Biochemist: The target is a GCN5 family acetyltransferase from Bacillales.

Target sequence: MNKVRLVRPSMEYREPYMSFYADWINSGEPMVPWVVGQAPDDFEAMLEFLYAEDSEEKLSNPHWVPHSTYWLLNEENLVVGAVNIRHRLNEKLLNSGGHIGYGIRPGSRRKGYASALLGEALEITKAMGLDQVLLVCDKDNLGSEKTILKHGGRFESEFTEDDGNIVKRFWIRLGG

Starting binder: MRTLTPKQRAKLRGVARFYAKALRFAYRSRSPKKRAYGRAMLRQLGRANPMSDELRAFVEEELR

Predicted complex (target, then binder):
Amino acid sequence: MNKVRLVRPSMEYREPYMSFYADWINSGEPMVPWVVGQAPDDFEAMLEFLYAEDSEEKLSNPHWVPHSTYWLLNEENLVVGAVNIRHRLNEKLLNSGGHIGYGIRPGSRRKGYASALLGEALEITKAMGLDQVLLVCDKDNLGSEKTILKHGGRFESEFTEDDGNIVKRFWIRLGG
Amino acid sequence: MRTLTPKQRAKLRGVARFYAKALRFAYRSRSPKKRAYGRAMLRQLGRANPMSDELRAFVEEELR
């Protein structure tokens, strides 16, 4: 049985998404991916925000990239995570952001959801025609590093951001 | 370079609200935890949504 699935954001999942968002708010943690921070009180407007730049012709800024958001549902149809997939990399993403930004619902961690989410997201990137994907984690985030390595991440380099934050950059080759 | 559609303008405004919130947390909050939160938000935004003159104008409006 498949324990989780990535779904496209839709009105169908309003109630479980509102619960997911509330957990992020109550945790006080930085929301990841950053699009989770878009407040969902006007749910249709939030959905429009998530789909606004999912293709090249929709981009508001020439230095931004097309990106798509998915929500991770568990067997109980609760939203337990979210992922933002960048279809290509700009310079900042190449250095420190990567193709895939994801986060797991506070309170639902250490249940294998991060690994399952990344596996599903990699299949999406493969279907998009990518040959390899860049995954990036903070140097001190051992959980994310372990998940990336589990999925075949090969360390390439560290990068130090302008504010001194150090990230580790990994490439995952996608099977042909 | 192109005239923005209403949806593109709304997206820019939405991103600008995030930048403004992150800046307030990072530079104006008295809480060390909220300052760290703001910095983390700014890092994420800067990676995928780098600043531009158009975005900066919207951010300035949000900051008043």

Structural biologist: Every structure and change in binding here is computed, not measured.

Biochemist: Does the binder mutation P50A give tighter or looser binding than the starting design?

Structural biologist: Much looser, by prediction. P50, in a binder loop, rests against the target's H63 and W64, and its backbone hydrogen-bonds to W64. The alanine variant cannot be placed reliably. Proline probably both supplies contact surface and holds the loop in shape.

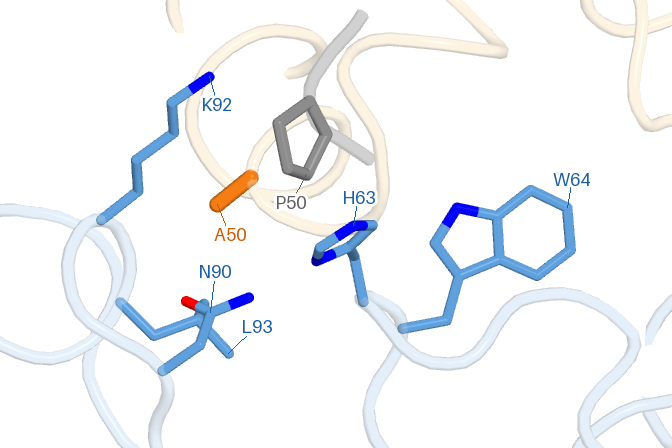
P50A near the target's H63 and W64, with the old side chain gray, the new one orange and target residues blue. The close-ups each come from a single predicted structure, whose polar contacts are dashed; the discussion ignores those that don't recur across predictions.

Biochemist: Is A48I a stronger binder, a weaker one, or no change?

Structural biologist: A weaker one, as modelled. In the binder's second helix, A48 only grazes the target. Isoleucine reaches target residues W34, H67 and R86 and gains a backbone hydrogen bond with V65. But the binder's Q8 loses its hydrogen bonds to the target's L59 and S60, so the bulk may disturb the fit elsewhere.

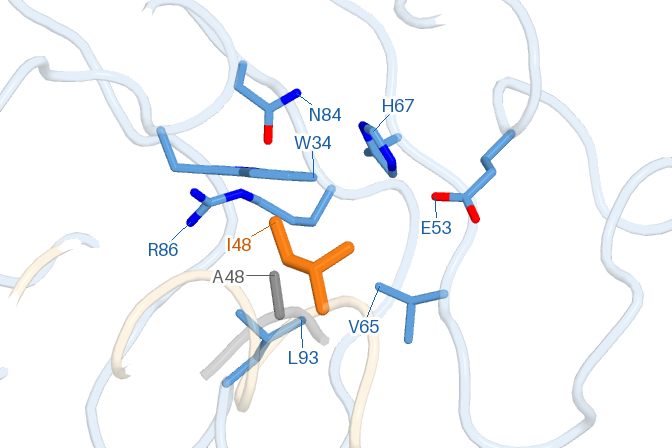
A48I with the target's W34, V65, H67 and R86.

Biochemist: What does R47V do to the strength of the complex?

Structural biologist: It is predicted to weaken it greatly. R47, on the second helix, lies along the target's S96 and G97, hydrogen-bonds to the S96 backbone and forms a salt bridge with E161. Valine has neither the reach nor the charge for that, and no dependable binding arrangement emerges.

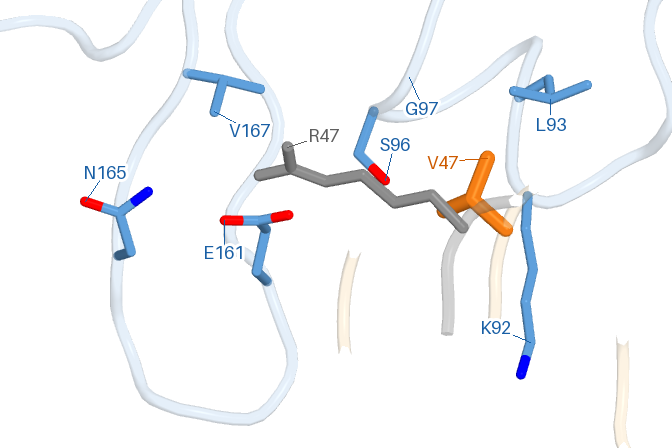
R47V with the target's S96, G97 and E161.

Biochemist: Would K11F tighten or loosen the grip on the target?

Structural biologist: Loosen it sharply, the prediction says. K11, on the binder's first helix, touches the target's F49, A52 and E53 and hydrogen-bonds to the F49 backbone. With phenylalanine, the binder's placement becomes uncertain. Losing a hydrogen-bond donor beside an acidic residue may be the cost.

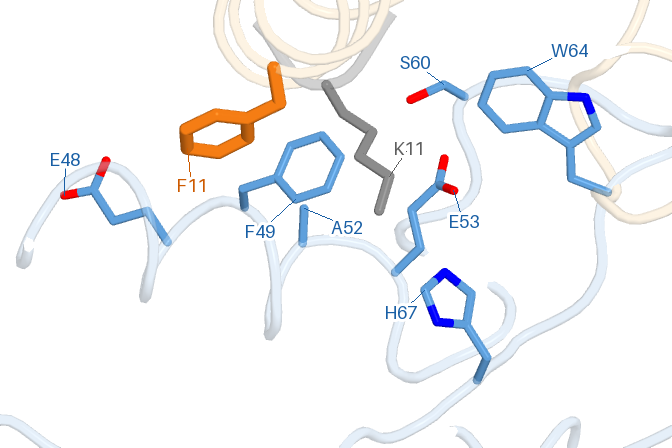
K11F laid onto the earlier design's pose, with the target's F49, A52 and E53.

Biochemist: Does the Y37T variant bind more tightly or more loosely than the running best?

Structural biologist: Neither; it is expected to bind about as well. Y37, in the second helix, covers the target's loop at G28, E29 and P30. Threonine keeps the P30 contact and hydrogen-bonds to the G28 backbone, so the ring seems dispensable. Tyrosine stays.

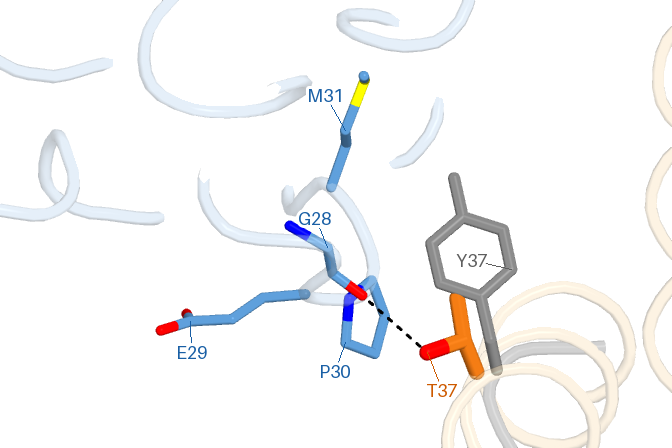
Y37T with the target's G28, E29 and P30.

Biochemist: Where does G46P fall: stronger, weaker or unchanged?

Structural biologist: Far weaker in the prediction, with no convincing complex. G46 only brushes the target's K92, so its contacts explain little. Proline lacks the amide hydrogen a helix needs, and may distort the second helix right beside the binder's R47.

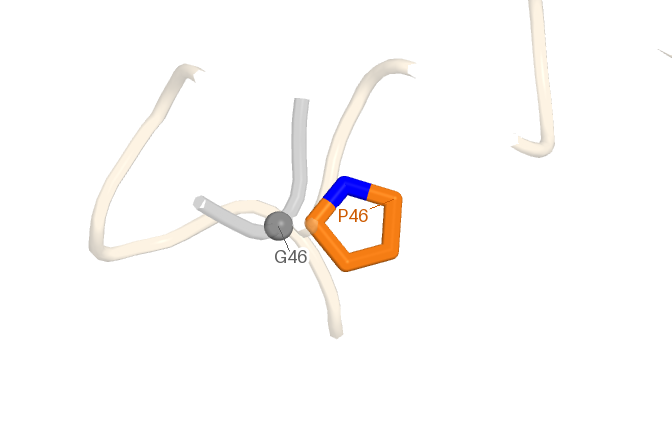
G46P, with no target residue close enough to draw.

Biochemist: How does N49D affect the strength of the complex?

Structural biologist: It weakens the modelled complex badly, leaving the binder's position in doubt. N49, in the loop after the second helix, nestles against the target's W34 and W64. Aspartate is nearly the same shape, but burying its charge against tryptophan is probably costly.

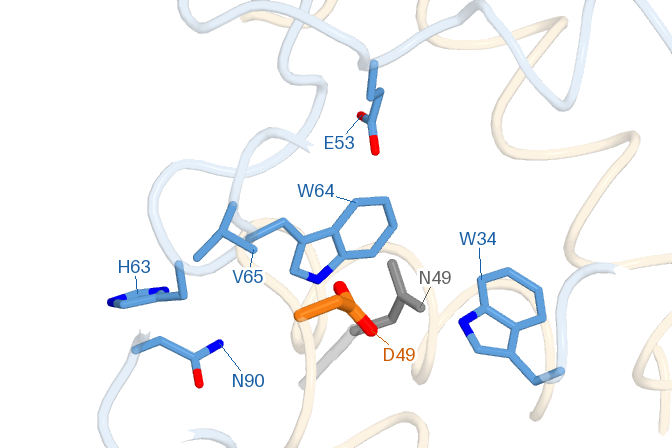
N49D laid onto the earlier design's pose, with the target's W34 and W64.

Biochemist: Would G14D tighten the grip or loosen it?

Structural biologist: Tighten it, by prediction. G14, in the first helix, scarcely meets the target's F49, whereas aspartate rests against it. The binder's M41 also gains contact with the target's W34. A side chain here may fill a gap and steady the helix, though nothing shows that the charge matters. G14D joins the running best.

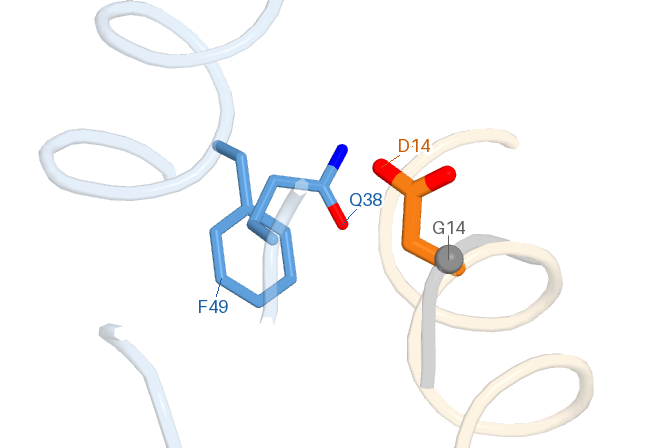
G14D with the target's Q38 and F49.

Biochemist: Against that design, does R47G bind more tightly or more loosely?

Structural biologist: Far more loosely, as computed. Glycine keeps a backbone hydrogen bond to the target's N90 but gives up arginine's contacts with S96, G97 and E161. Together with valine, this suggests that the long, positively charged side chain is what counts.

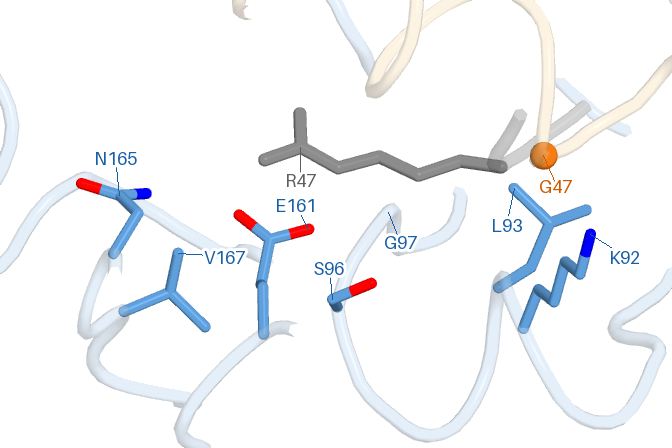
R47G with the target's S96, G97 and E161.

Biochemist: With G14D in place, is N49D stronger, weaker or no different?

Structural biologist: Again predicted to be far weaker. Here the binder's N49 leans on the target's W64, and aspartate leaves no trustworthy placement. The same result in both backgrounds supports keeping this position neutral.

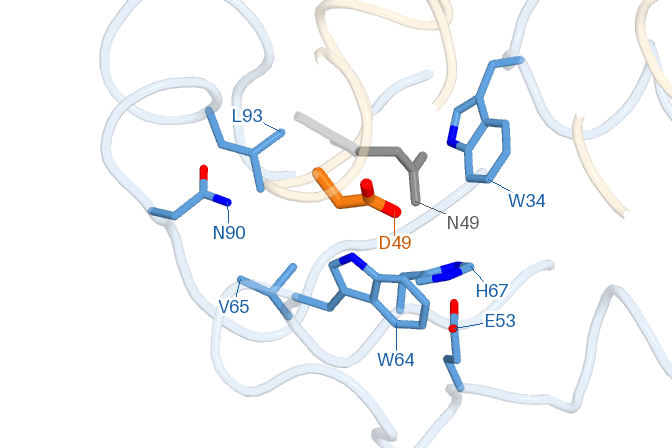
N49D with the target's W34 and W64.

Biochemist: What does P50W do to the complex?

Structural biologist: It weakens predicted binding considerably. Tryptophan touches the target's W34 and W64, but loses proline's contact with H63 and the backbone hydrogen bond to W64. Since a smaller and a larger residue both fare poorly, proline's particular geometry is probably what suits this loop.

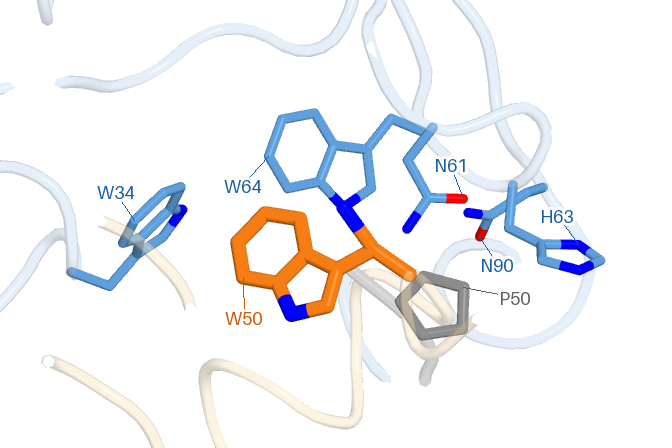
P50W with the target's W34, H63 and W64.

Biochemist: Does E54A make the grip tighter or looser?

Structural biologist: Likely neither, going by the prediction. E54, on the binder's third helix, just skims the target's S60, and alanine makes no lasting contact. The binder shifts, and its R2 and Q8 trade partners along the target's L59 to H63 loop, perhaps evening out. The mutation is not kept.

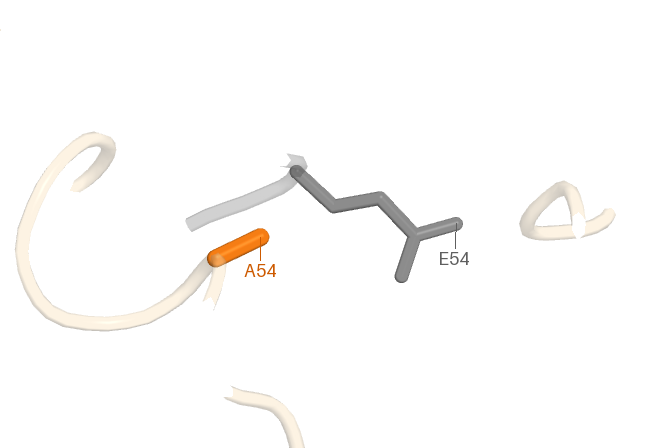
E54A, with the old binder laid onto the new pose and no target residue close enough to draw.

Biochemist: Is the K33L variant tighter or looser than the running best?

Structural biologist: Looser, in the model. K33, on the second helix, hydrogen-bonds to the backbone of the target's S27 and lies against G28. Leucine cannot donate that bond and drops out of contact, and the binder shifts. The lysine may help pin this edge of the interface.

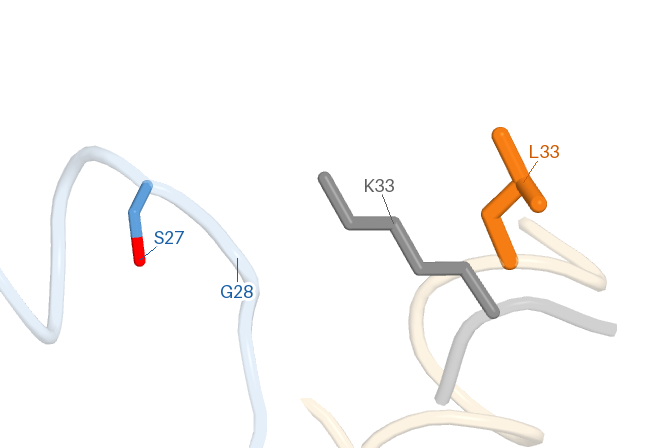
K33L with the target's S27 and G28.

Biochemist: How would you class F18L: stronger, weaker or no change?

Structural biologist: Stronger, by prediction. F18, in the first helix, meets the target's W34, G37, Q38 and F49. Leucine keeps all but Q38. Meanwhile the binder's K11 gains a salt bridge to the target's E53, binder A48 settles against target W34, and binder M41 moves from target W34 to M31. A smaller hydrophobic residue may let the helices seat better. F18L is carried forward.

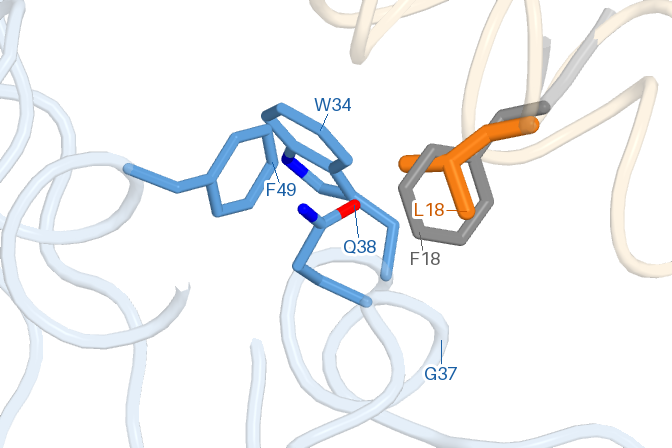
F18L with the target's W34, G37, Q38 and F49.

Biochemist: What effect does K11H have on the strength of the complex?

Structural biologist: It is predicted to strengthen it. Histidine keeps lysine's contacts with the target's F49, A52 and E53, and replaces the E53 salt bridge with a hydrogen bond. The binder's Q8 gains a hydrogen bond to the target's K58 backbone, although binder R43 loses its salt bridge to target E161. Phenylalanine fared badly in an earlier background, so a ring here probably needs to be polar. K11H enters the running best.

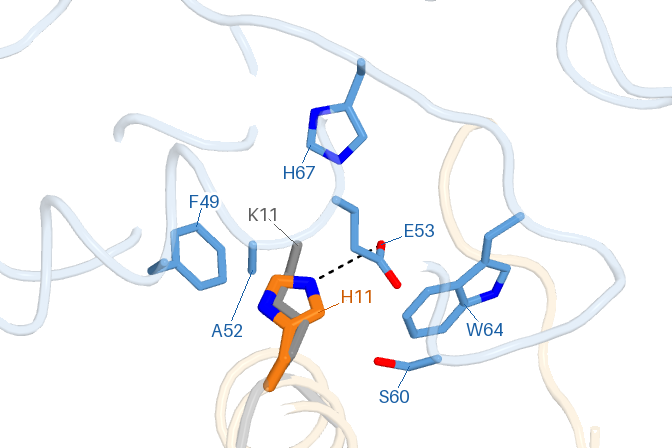
K11H with the target's F49, A52 and E53.

Biochemist: Would T3E tighten or loosen the hold?

Structural biologist: Neither, as far as the prediction goes. Near the binder's N terminus, neither threonine nor glutamate stays in touch with the target. The binder's R2 gains a hydrogen bond to the target's L59 backbone, to no evident benefit. Threonine remains.

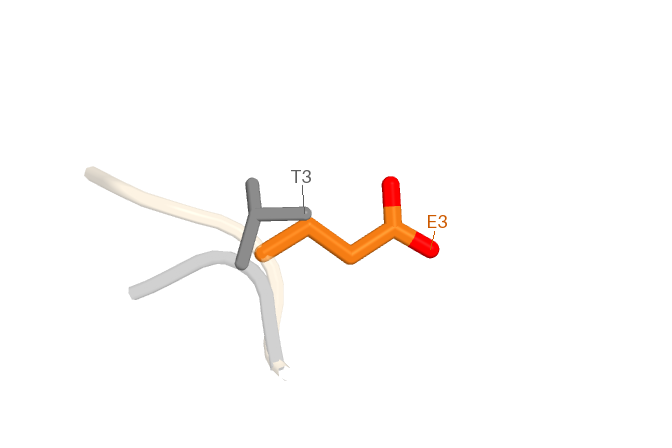
T3E, with no target residue close enough to draw.

Biochemist: Which design is best overall?

Structural biologist: The one carrying G14D, F18L and K11H, all in the first helix. It is predicted to bind far better than the start, and its interface is modelled with confidence.

Final binder: MRTLTPKQRAHLRDVARLYAKALRFAYRSRSPKKRAYGRAMLRQLGRANPMSDELRAFVEEELR

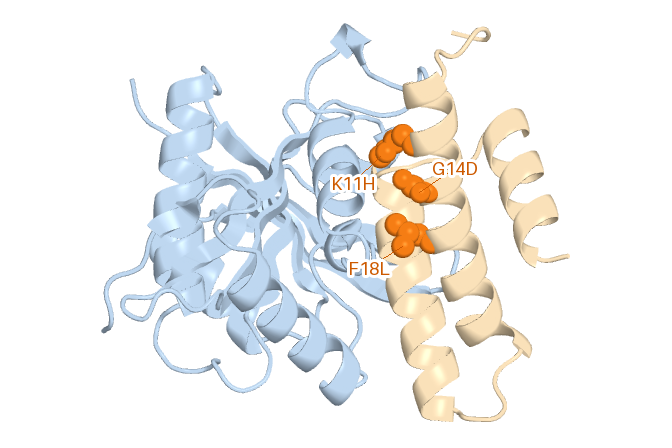
The whole final complex, with the target pale blue, the binder pale orange and the changed side chains as orange spheres.

Biochemist: So what does this target want from a binder?

Structural biologist: The predictions favor compact, largely uncharged coverage of the target's W34 and W64, supplied by binder residues L12, V15, L18, L45, A48, N49 and P50. Beside the target's F49, they prefer aspartate to glycine at binder position 14, leucine to phenylalanine at 18, and a polar residue at 11, best of all histidine, facing the target's E53.

They also favor polar anchors around that core. Binder R47 needs its length and charge to reach the target's S96 and E161, and position 33 does better with lysine than leucine. Binder Q8 and Q44 hydrogen-bond to the target's backbone and R43 pairs with its D163, though these were not varied.

The predictions argue against negative charge at binder position 49, proline at 46, isoleucine's bulk at 48, phenylalanine at 11, and replacing R47 or P50. Positions 3, 37 and 54 appear more forgiving.